# A nanobody against a Parcubacteria receiver domain

The starting design is a nanobody that meets its target, a cyclic-phosphate processing Receiver domain-containing protein from the Parcubacteria group, with all three CDR loops. None of the binders here has been made or assayed; structures and binding effects alike are predictions.

Target: MKIFLDDQAWGDVREARVPRGWRVAVNFAEFKALIEESYETGDKVEAISFDNDLGEGSGELIEGVEIMKWLSERYPEIFRPEVEITVHSENVEAKRNMLGKIKFWQERVDELIAAKDRPDPWNELKVK

Starting design: QVQLQESGGGVVGPGGSLRLACAFSGRIYAGLILAWFRQTPGEERDFVAAIRGLSGLTSYGDFVEGRFTITRDNAKNTVNLQMNFLKPEDTADYYCAADTTGYPGDDYEYWGQGTQVTVSS

In silico complex, binder last:
């Protein structure tokens, strides 16, 4: 599964240019549903392309940050090197910042996966 | 794979109403887009309406002018087209279509066999 996230891929004016063979999400809810479909069906995520940078204070930037946080906490396997993560933003500074954050998580993917599988020590009392 | 079956076509007088239904089955994909197109003999297919299955966002062809409403019933796995204030120009074969990519562009992946709508004067 290859996922293209862009809110301009729908509506009266469709300005997004989507590569052939990609699945499209126009918001965070659709993106979450595609990731969950991948895990439920075994159609592994091979690539993700983001439209906006994930860090710098716009409404879409805020949503992008939430997506990356959700991925790192819920599906850290997405940051494995066999998953190609790119940014198709026209804003060079925003793209560079987002790619830097992606690289940070990719370098720590094993730690993220281990943390997801670890029992919460403050919840040990709920075991039975 | 998605399978599509249209129903609800028929003959109606000008100003009348019809409700088309499309039953869809097979594997349900996240981001499934469901649409209606229409075609008259010798012409290209015209886009009528589409709905995104999760977000519920809709789009309409310009000629619809608020007369048609697309809806989806997730419990029944149907997409419906309510057509009001029908005109003779709305006479066509109406096709249900589905797309799993979330970005159909010019082409939808799956098509029904069509249902005839005739608006006679």
């Amino acid at each position: 599964m290859k996922i293209f996230l862009d809110d301009q891929a729908w509506g009266d004016v469709r300005e997004a240019r989507v590569p052939r063979g990609w699945r499209v999400a126009v918001n965070f809810a659709e993106f979450k549903a595609l990731i969950e479909e991948s895990y439920e069906t075994g159609d592994k995520v091979e690539a993700i392309s983001f439209d906006n940078d994930l860090g710098e204070g716009s409404g879409e930037l805020i949503e992008g940050v939430e997506i990356m946080k959700w991925l790192s906490e819920r599906y850290p396997e997405i940051f494995r090197p066999e998953v190609e993560i790119t940014v198709h933003s026209e804003n060079v500074e925003a793209k560079r910042n987002m790619l830097g954050k992606i690289k940070f998580w990719q370098e720590r993917v094993d730690e993220l996966i281990a943390a997801k599988d670890r029992p919460d020590p403050w919840n040990e009392l709920k075991v039975k | 794979q998605v399978q599509l079956q249209e129903s609800g076509g028929g003959v109606v007088g000008p100003g009348g109403s019809l409700r088309l239904a499309c039953a869809f089955s097979g594997r349900i994909y996240a981001g499934l887009i469901l649409a209606w197109f229409r075609q008259t003999p010798g012409e290209e297919r015209d886009f009528v309406a589409a709905i995104r299955g999760l977000s519920g966002l809709t789009s309409y062809g310009d000629f619809v002018e608020g007369r048609f409403t697309i809806t989806r019933d997730n419990a029944k796995n149907t997409v419906n087209l309510q057509m009001n204030f029908l005109k003779p120009e709305d006479t066509a074969d109406y096709y249900c279509a589905a797309d799993t990519t979330g970005y159909p562009g010019d082409d939808y992946e799956y098509w029904g066999q069509g249902t005839q709508v005739t608006v006679s004067s």

Numbering is sequential along each chain, not an antibody scheme. CDR1 rests on the target helix bearing Ala33, Leu34 and Glu37. CDR2 lies against the target's Trp10 and Glu30, and CDR3 follows its strand at Arg23 and Val24. Each candidate is made from, and compared with, the best design so far, called the template.

## Ser55Asn

Ser55, in CDR2, touches and hydrogen-bonds to the target's helical Glu30. For Ser55Asn, the model expects binding to fall. The candidate has no reliable placement. Asparagine can donate hydrogen bonds too, but its longer amide may not fit where the hydroxyl does.

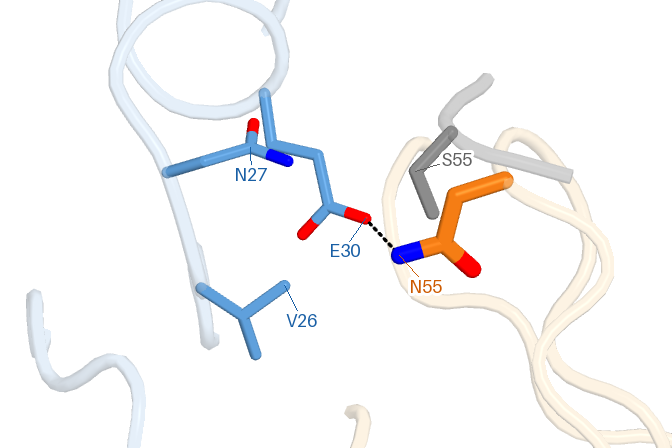
Ser55Asn near target Val26, Asn27 and Glu30, with the old side chain gray, the new one orange and target residues blue. These views use one predicted model apiece and draw its polar contacts as dashes; the text counts only contacts that most of the models share.

## Ile33Lys, Arg52Asp, Ser55Tyr and Tyr103Lys

Ile33 and Arg52 lean on target Trp10, Arg52 and Ser55 bond to target Glu30, and Tyr103 covers target Ala9, Val18 and Val24. Predicted engagement by this variant wanes, and its position is uncertain. Aspartate in place of Arg52 could repel the target's glutamate, though any of the four may contribute.

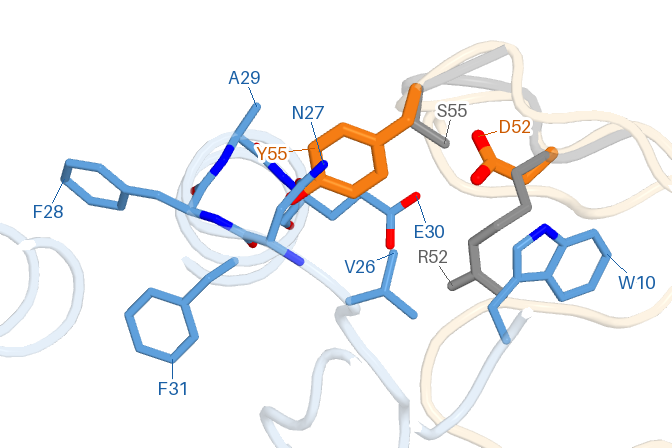
Ser55Tyr and Arg52Asp overlaid on the earlier pose, near target Trp10, Val26 and Glu30.

## Tyr29Glu, Thr58Pro, Ser59Gly and Tyr103Trp

Tyr29 grazes target Arg23 and Glu37. Thr58 brushes target Trp10, Ser59 sits against it, and Tyr103 hydrogen-bonds to the backbone of target Ala16. The bottom line is poorer predicted binding, with no dependable pose. Adjacent proline and glycine might disturb CDR2, but the mutations cannot be separated.

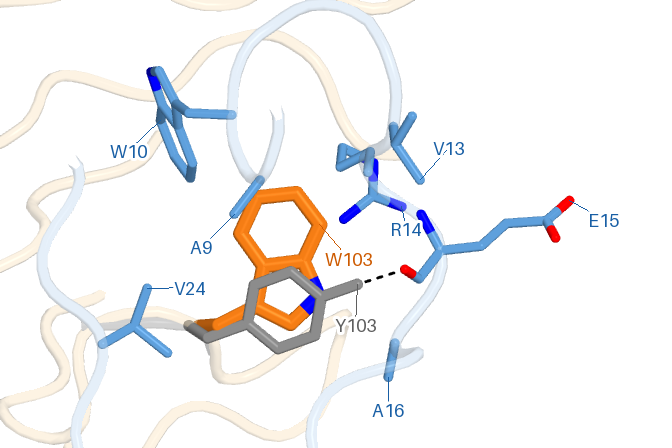
Tyr103Trp near target Ala9, Ala16 and Val24.

## Ser55Phe

This mutation replaces the hydroxyl that bonds to target Glu30 with an aromatic ring. If we introduce Ser55Phe, we see looser binding in the model. No clear pose emerges; a bulky side chain unable to donate a hydrogen bond probably suits the carboxylate poorly.

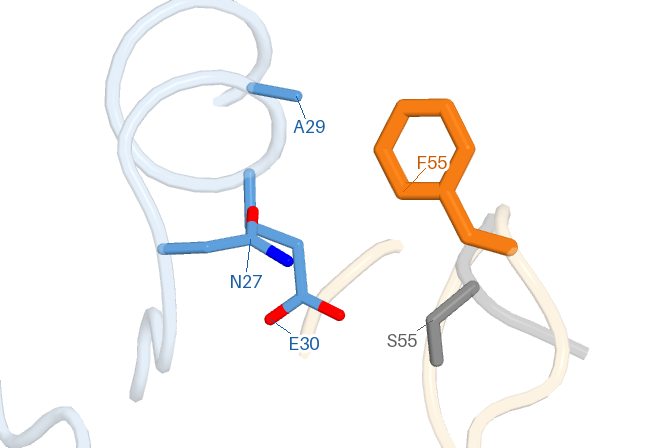
Ser55Phe beside target Asn27, Ala29 and Glu30.

## Arg52Met

Arg52, in CDR2, lies against target Trp10 and Val26, hydrogen-bonds to the Val24 backbone and forms a salt bridge with Glu30. Introduce Arg52Met and you get a predicted decline in binding. The complex is no longer well defined. Methionine keeps a long, flexible chain, which suggests that the charged, hydrogen-bonding tip is what is missed.

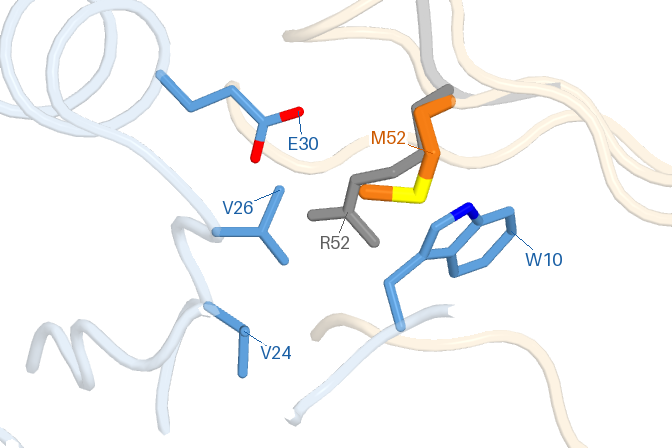
Arg52Met overlaid on the earlier pose, among target Trp10, Val24, Val26 and Glu30.

## Ala30Asn and Arg52Tyr

Ala30, in CDR1, nestles against target Ala33 and Leu34 and bonds through its backbone to Glu37; Arg52 pairs with target Glu30. The model expects binding to fall and cannot place the candidate reliably. Losing the salt bridge could suffice, leaving the effect of Ala30Asn unknown.

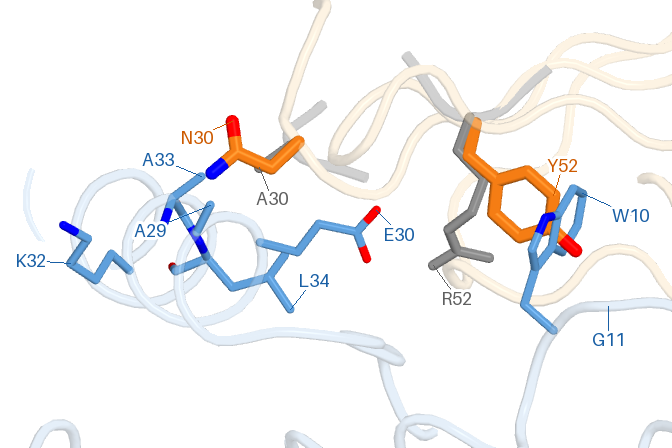
Arg52Tyr and Ala30Asn overlaid on the earlier pose, near target Trp10, Glu30, Ala33 and Leu34.

## Thr100Phe

Thr100, in CDR3, makes a backbone hydrogen bond with target Arg23. Modelled engagement by the Thr100Phe variant weakens, and the pose becomes uncertain. A backbone bond could in principle survive this mutation, so the ring may instead crowd the strand or reshape the loop.

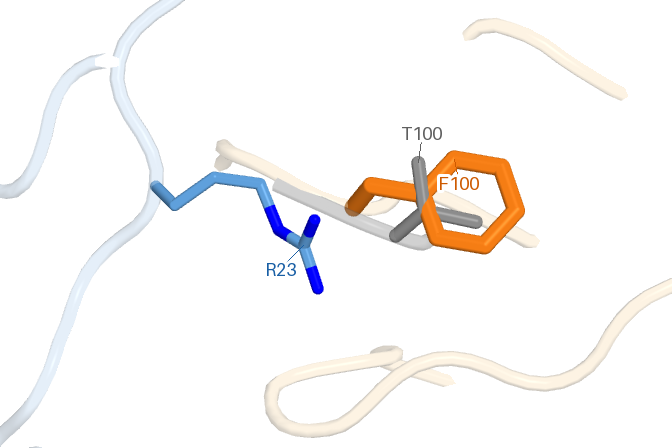
Thr100Phe beside target Arg23.

## Thr58Ile and Gly102Leu

Thr58 only skims target Trp10, and Gly102 only skims target Val24. The bottom line for this pair is poorer predicted binding, without a trustworthy pose. Such faint contacts do not explain the result, although CDR3 may need glycine's flexibility.

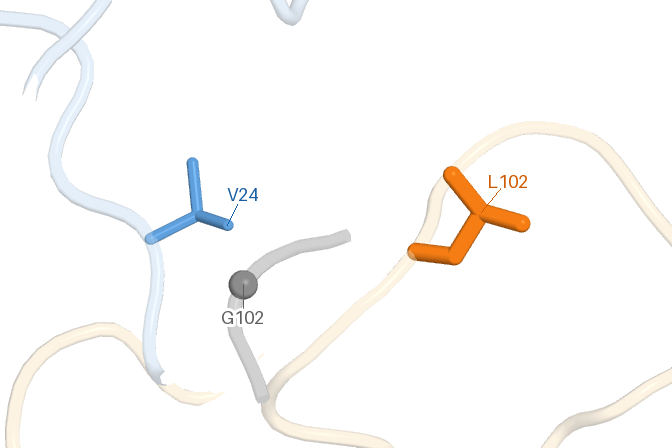
Gly102Leu overlaid on the earlier pose, beside target Val24.

## Arg52Leu, Leu57Ile, Thr58Asp and Gly102Trp

Arg52, Leu57 and, lightly, Thr58 meet target Trp10, while Gly102 grazes target Val24. If we introduce these mutations, we see looser predicted binding and no settled placement. Removing Arg52 is again a plausible cause, which obscures the other three. The starting design is still the template.

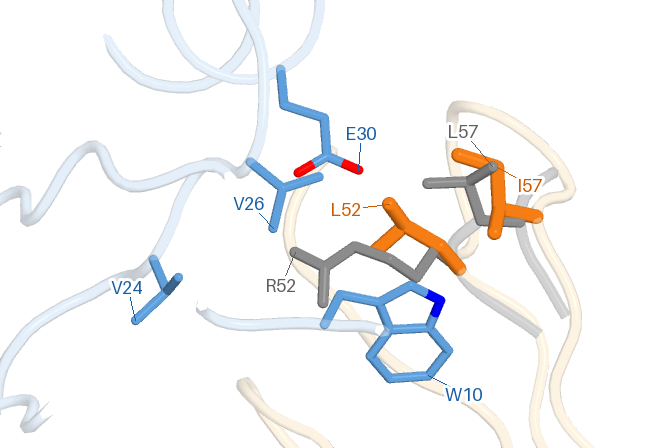
Arg52Leu and Leu57Ile overlaid on the earlier pose, near target Trp10, Val24, Val26 and Glu30.

## Ser59Asp and Tyr103Arg

Ser59 touches target Trp10; Tyr103 covers target Ala9, Val18 and Val24 and bonds to the Ala16 backbone. Introduce both mutations and you get a large improvement in predicted binding, making this the template.

Asp59 stays against target Trp10. Arg103 lies on target Val18 and hydrogen-bonds to its backbone, despite the like charge of target Arg20 nearby. Arginine's reach and hydrogen-bond donors may suit this loop's exposed carbonyls, but neither mutation is tested alone.

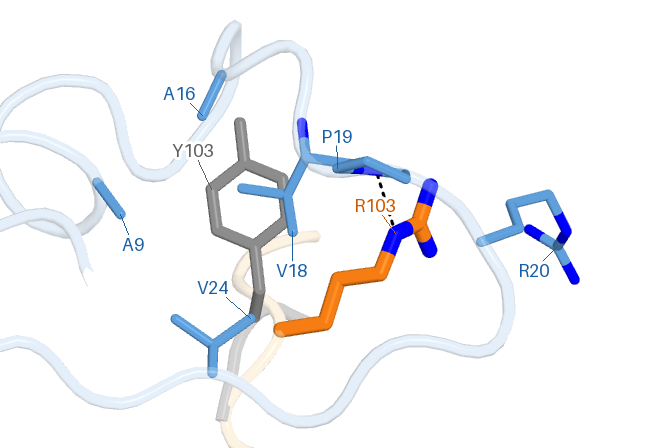
Tyr103Arg near target Ala16, Val18, Pro19, Arg20 and Val24.

## Gly31Ser

Gly31, in CDR1, makes only glancing contact with target Val24. For Gly31Ser, the model expects binding to rise. Ser31 hydrogen-bonds to target Arg23, and this added bond from a small side chain probably explains the gain. The candidate becomes the template.

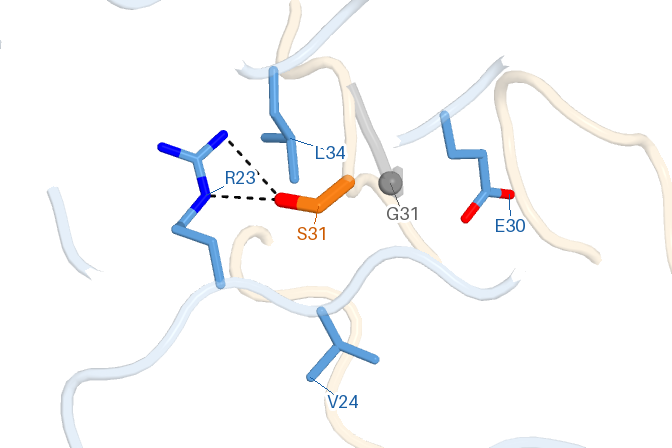
Gly31Ser near target Arg23, Val24, Glu30 and Leu34.

## Ile33Val and Arg52Phe

Both old residues touch target Trp10, and Arg52 also supplies the salt bridge to target Glu30. Predicted engagement by this variant drops sharply, leaving no credible pose. Phenylalanine cannot reproduce arginine's polar bonds, making it the likelier cause.

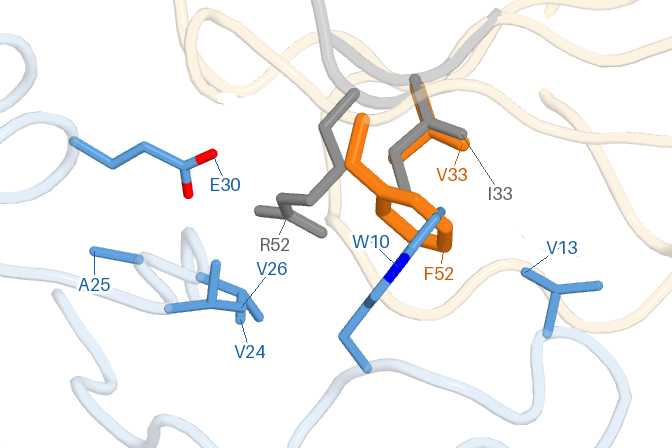
Arg52Phe and Ile33Val overlaid on the earlier pose, near target Trp10, Val24, Val26 and Glu30.

## Tyr29Asn and Pro104Asn

Tyr29 brushes target Arg23 and Glu37, and Pro104 brushes target Ala9 and Glu15. The bottom line is much poorer predicted binding.

The pose shifts. Asn29 still grazes target Glu37, while Asn104 hydrogen-bonds to the target backbone at Glu15, Val18, Gly21 and Trp22. However, the binder's Arg27 loses the salt bridge it makes with target Glu37 in the template, and its Ala30 loses hold of target Leu34 and Glu37. The new CDR3 bonds apparently cannot make up for loosening CDR1 from the helix.

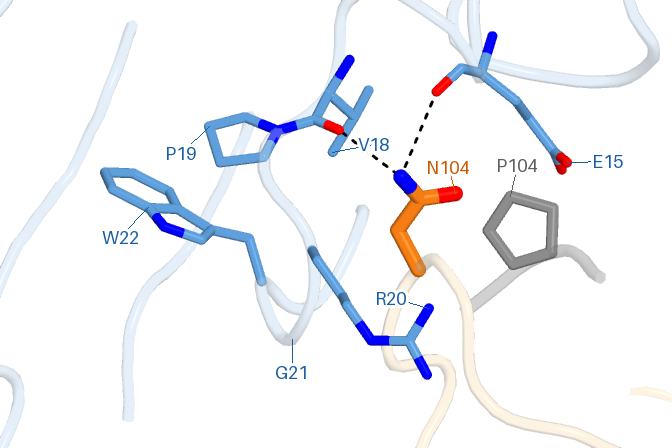
Pro104Asn near target Glu15, Val18, Gly21 and Trp22, with the old binder overlaid on the new pose.

## Ala30Ser, Ser31Gly, Ser55Thr and Gly105Thr

Ala30 sits on the target helix, Ser31 bonds to target Arg23, Ser55 bonds to target Glu30, and Gly105 skims target Glu15. If we introduce all four mutations, we see much looser binding in the model.

Ser30 adds hydrogen bonds to target Glu37 and the Ala33 backbone, Thr55 keeps serine's contacts, and Thr105 grazes target Val13. Gly31 loses the bond to target Arg23. Undoing that earlier gain probably contributes, but may not explain the whole drop.

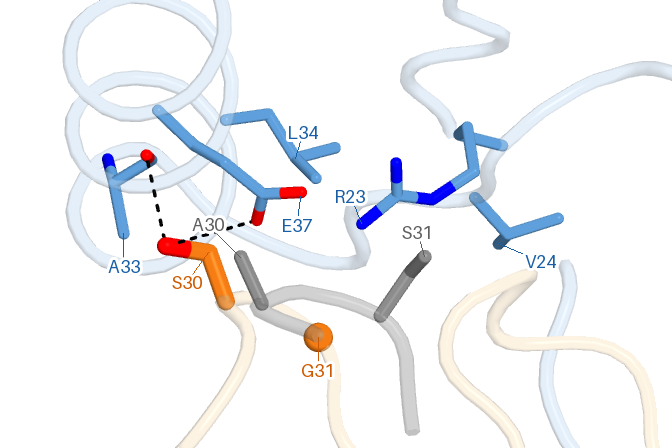
Ala30Ser and Ser31Gly near target Arg23, Ala33, Leu34 and Glu37.

## Gly53Trp, Ser55Thr, Leu57Ile and Asp106Tyr

Gly53 and Asp106 have no lasting target contact; Ser55 bonds to target Glu30, and Leu57 leans on target Trp10. Introduce this set and you get an improvement in predicted binding, and a new template.

Thr55 and Ile57 keep their predecessors' partners, while Trp53 and Tyr106 make no consistent contact. The contacts therefore do not explain the gain, though threonine evidently preserves the hydroxyl bond.

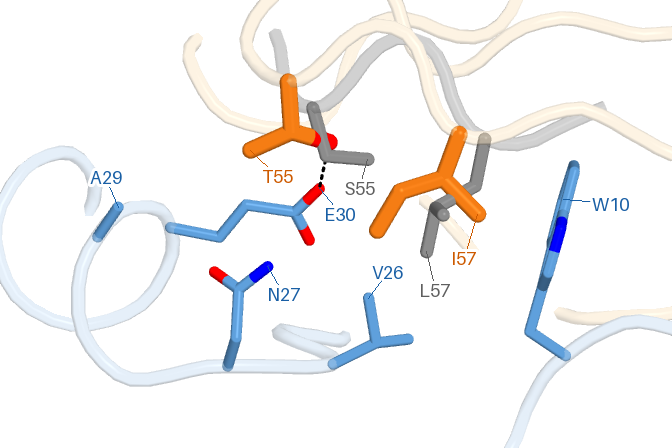
Ser55Thr and Leu57Ile near target Trp10, Val26 and Glu30.

## Ile33Val

Ile33, in CDR1, rests on target Trp10. For Ile33Val alone, the model expects binding to hold. Val33 still reaches the ring; elsewhere, the binder's Thr101 gains contact with target Arg23 and its Arg103 loses packing against target Val18. The smaller side chain seems sufficient, which further implicates Arg52Phe in the earlier pair. The template keeps Ile33.

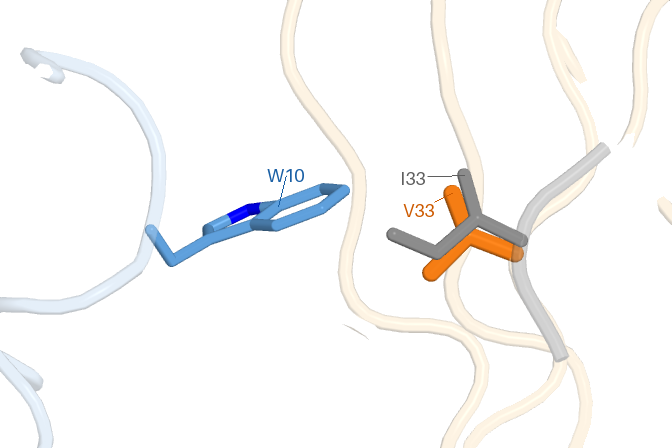
Ile33Val beside target Trp10.

## Ile57Leu

Ile57 lies against target Trp10, and this mutation restores the starting residue. Predicted engagement persists essentially unchanged. Leu57 meets the same ring, and the binder's Pro104 picks up target Val13. Either isomer seems to serve, so Leu57Ile is unlikely to have driven the earlier gain. The template keeps Ile57.

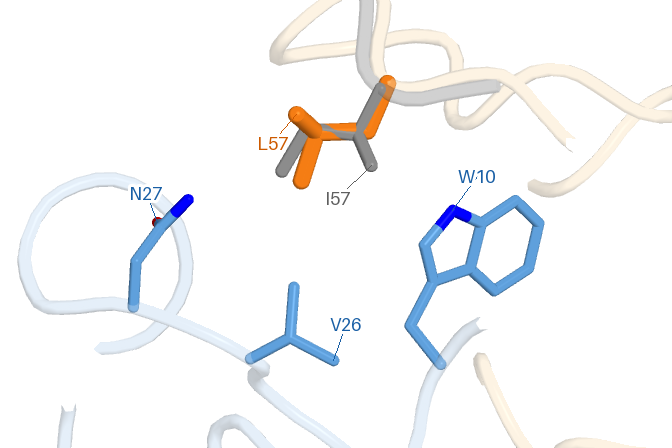
Ile57Leu near target Trp10, Val26 and Asn27.

## The resulting design and what the target asks for

The best design carries Gly31Ser, Gly53Trp, Ser55Thr, Leu57Ile, Ser59Asp, Tyr103Arg and Asp106Tyr. It is predicted to bind far better than the start, with a confidently modelled interface.

Final design: QVQLQESGGGVVGPGGSLRLACAFSGRIYASLILAWFRQTPGEERDFVAAIRWLTGITDYGDFVEGRFTITRDNAKNTVNLQMNFLKPEDTADYYCAADTTGRPGYDYEYWGQGTQVTVSS

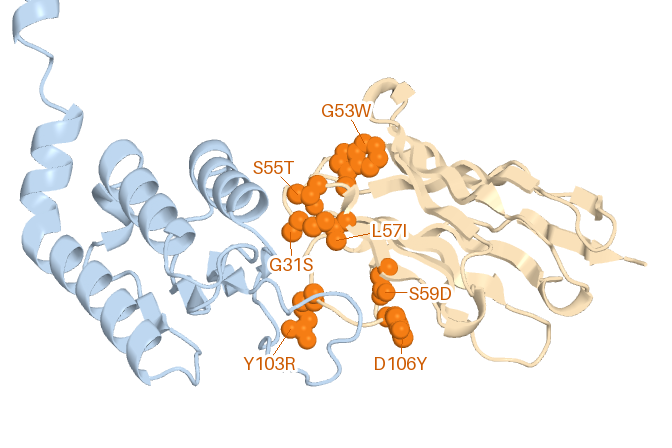
The final complex, with the target pale blue, the binder pale orange and side chains that differ from the start as orange spheres.

The predictions favor arginine at binder position 52, linking target Trp10, Val24 and Glu30, and a small hydroxyl side chain at 55 for the same glutamate. Around target Trp10, they accept isoleucine or valine at 33 and leucine or isoleucine at 57. They favor Ser31 for target Arg23, and Asp59 together with Arg103, which in the final model bonds to the backbone of target Val18 and Pro19. That model also holds the target helix through the binder's Arg27 and Ala30, follows the strand with Thr100 and Thr101, and pairs Asp107 with target Arg20.

The predictions argue against replacing Arg52, putting an amide or ring at 55, or placing phenylalanine at 100. Less certainly, they disfavor bulk at 102 and extra CDR3 hydrogen bonds that come at the cost of CDR1's hold on the helix.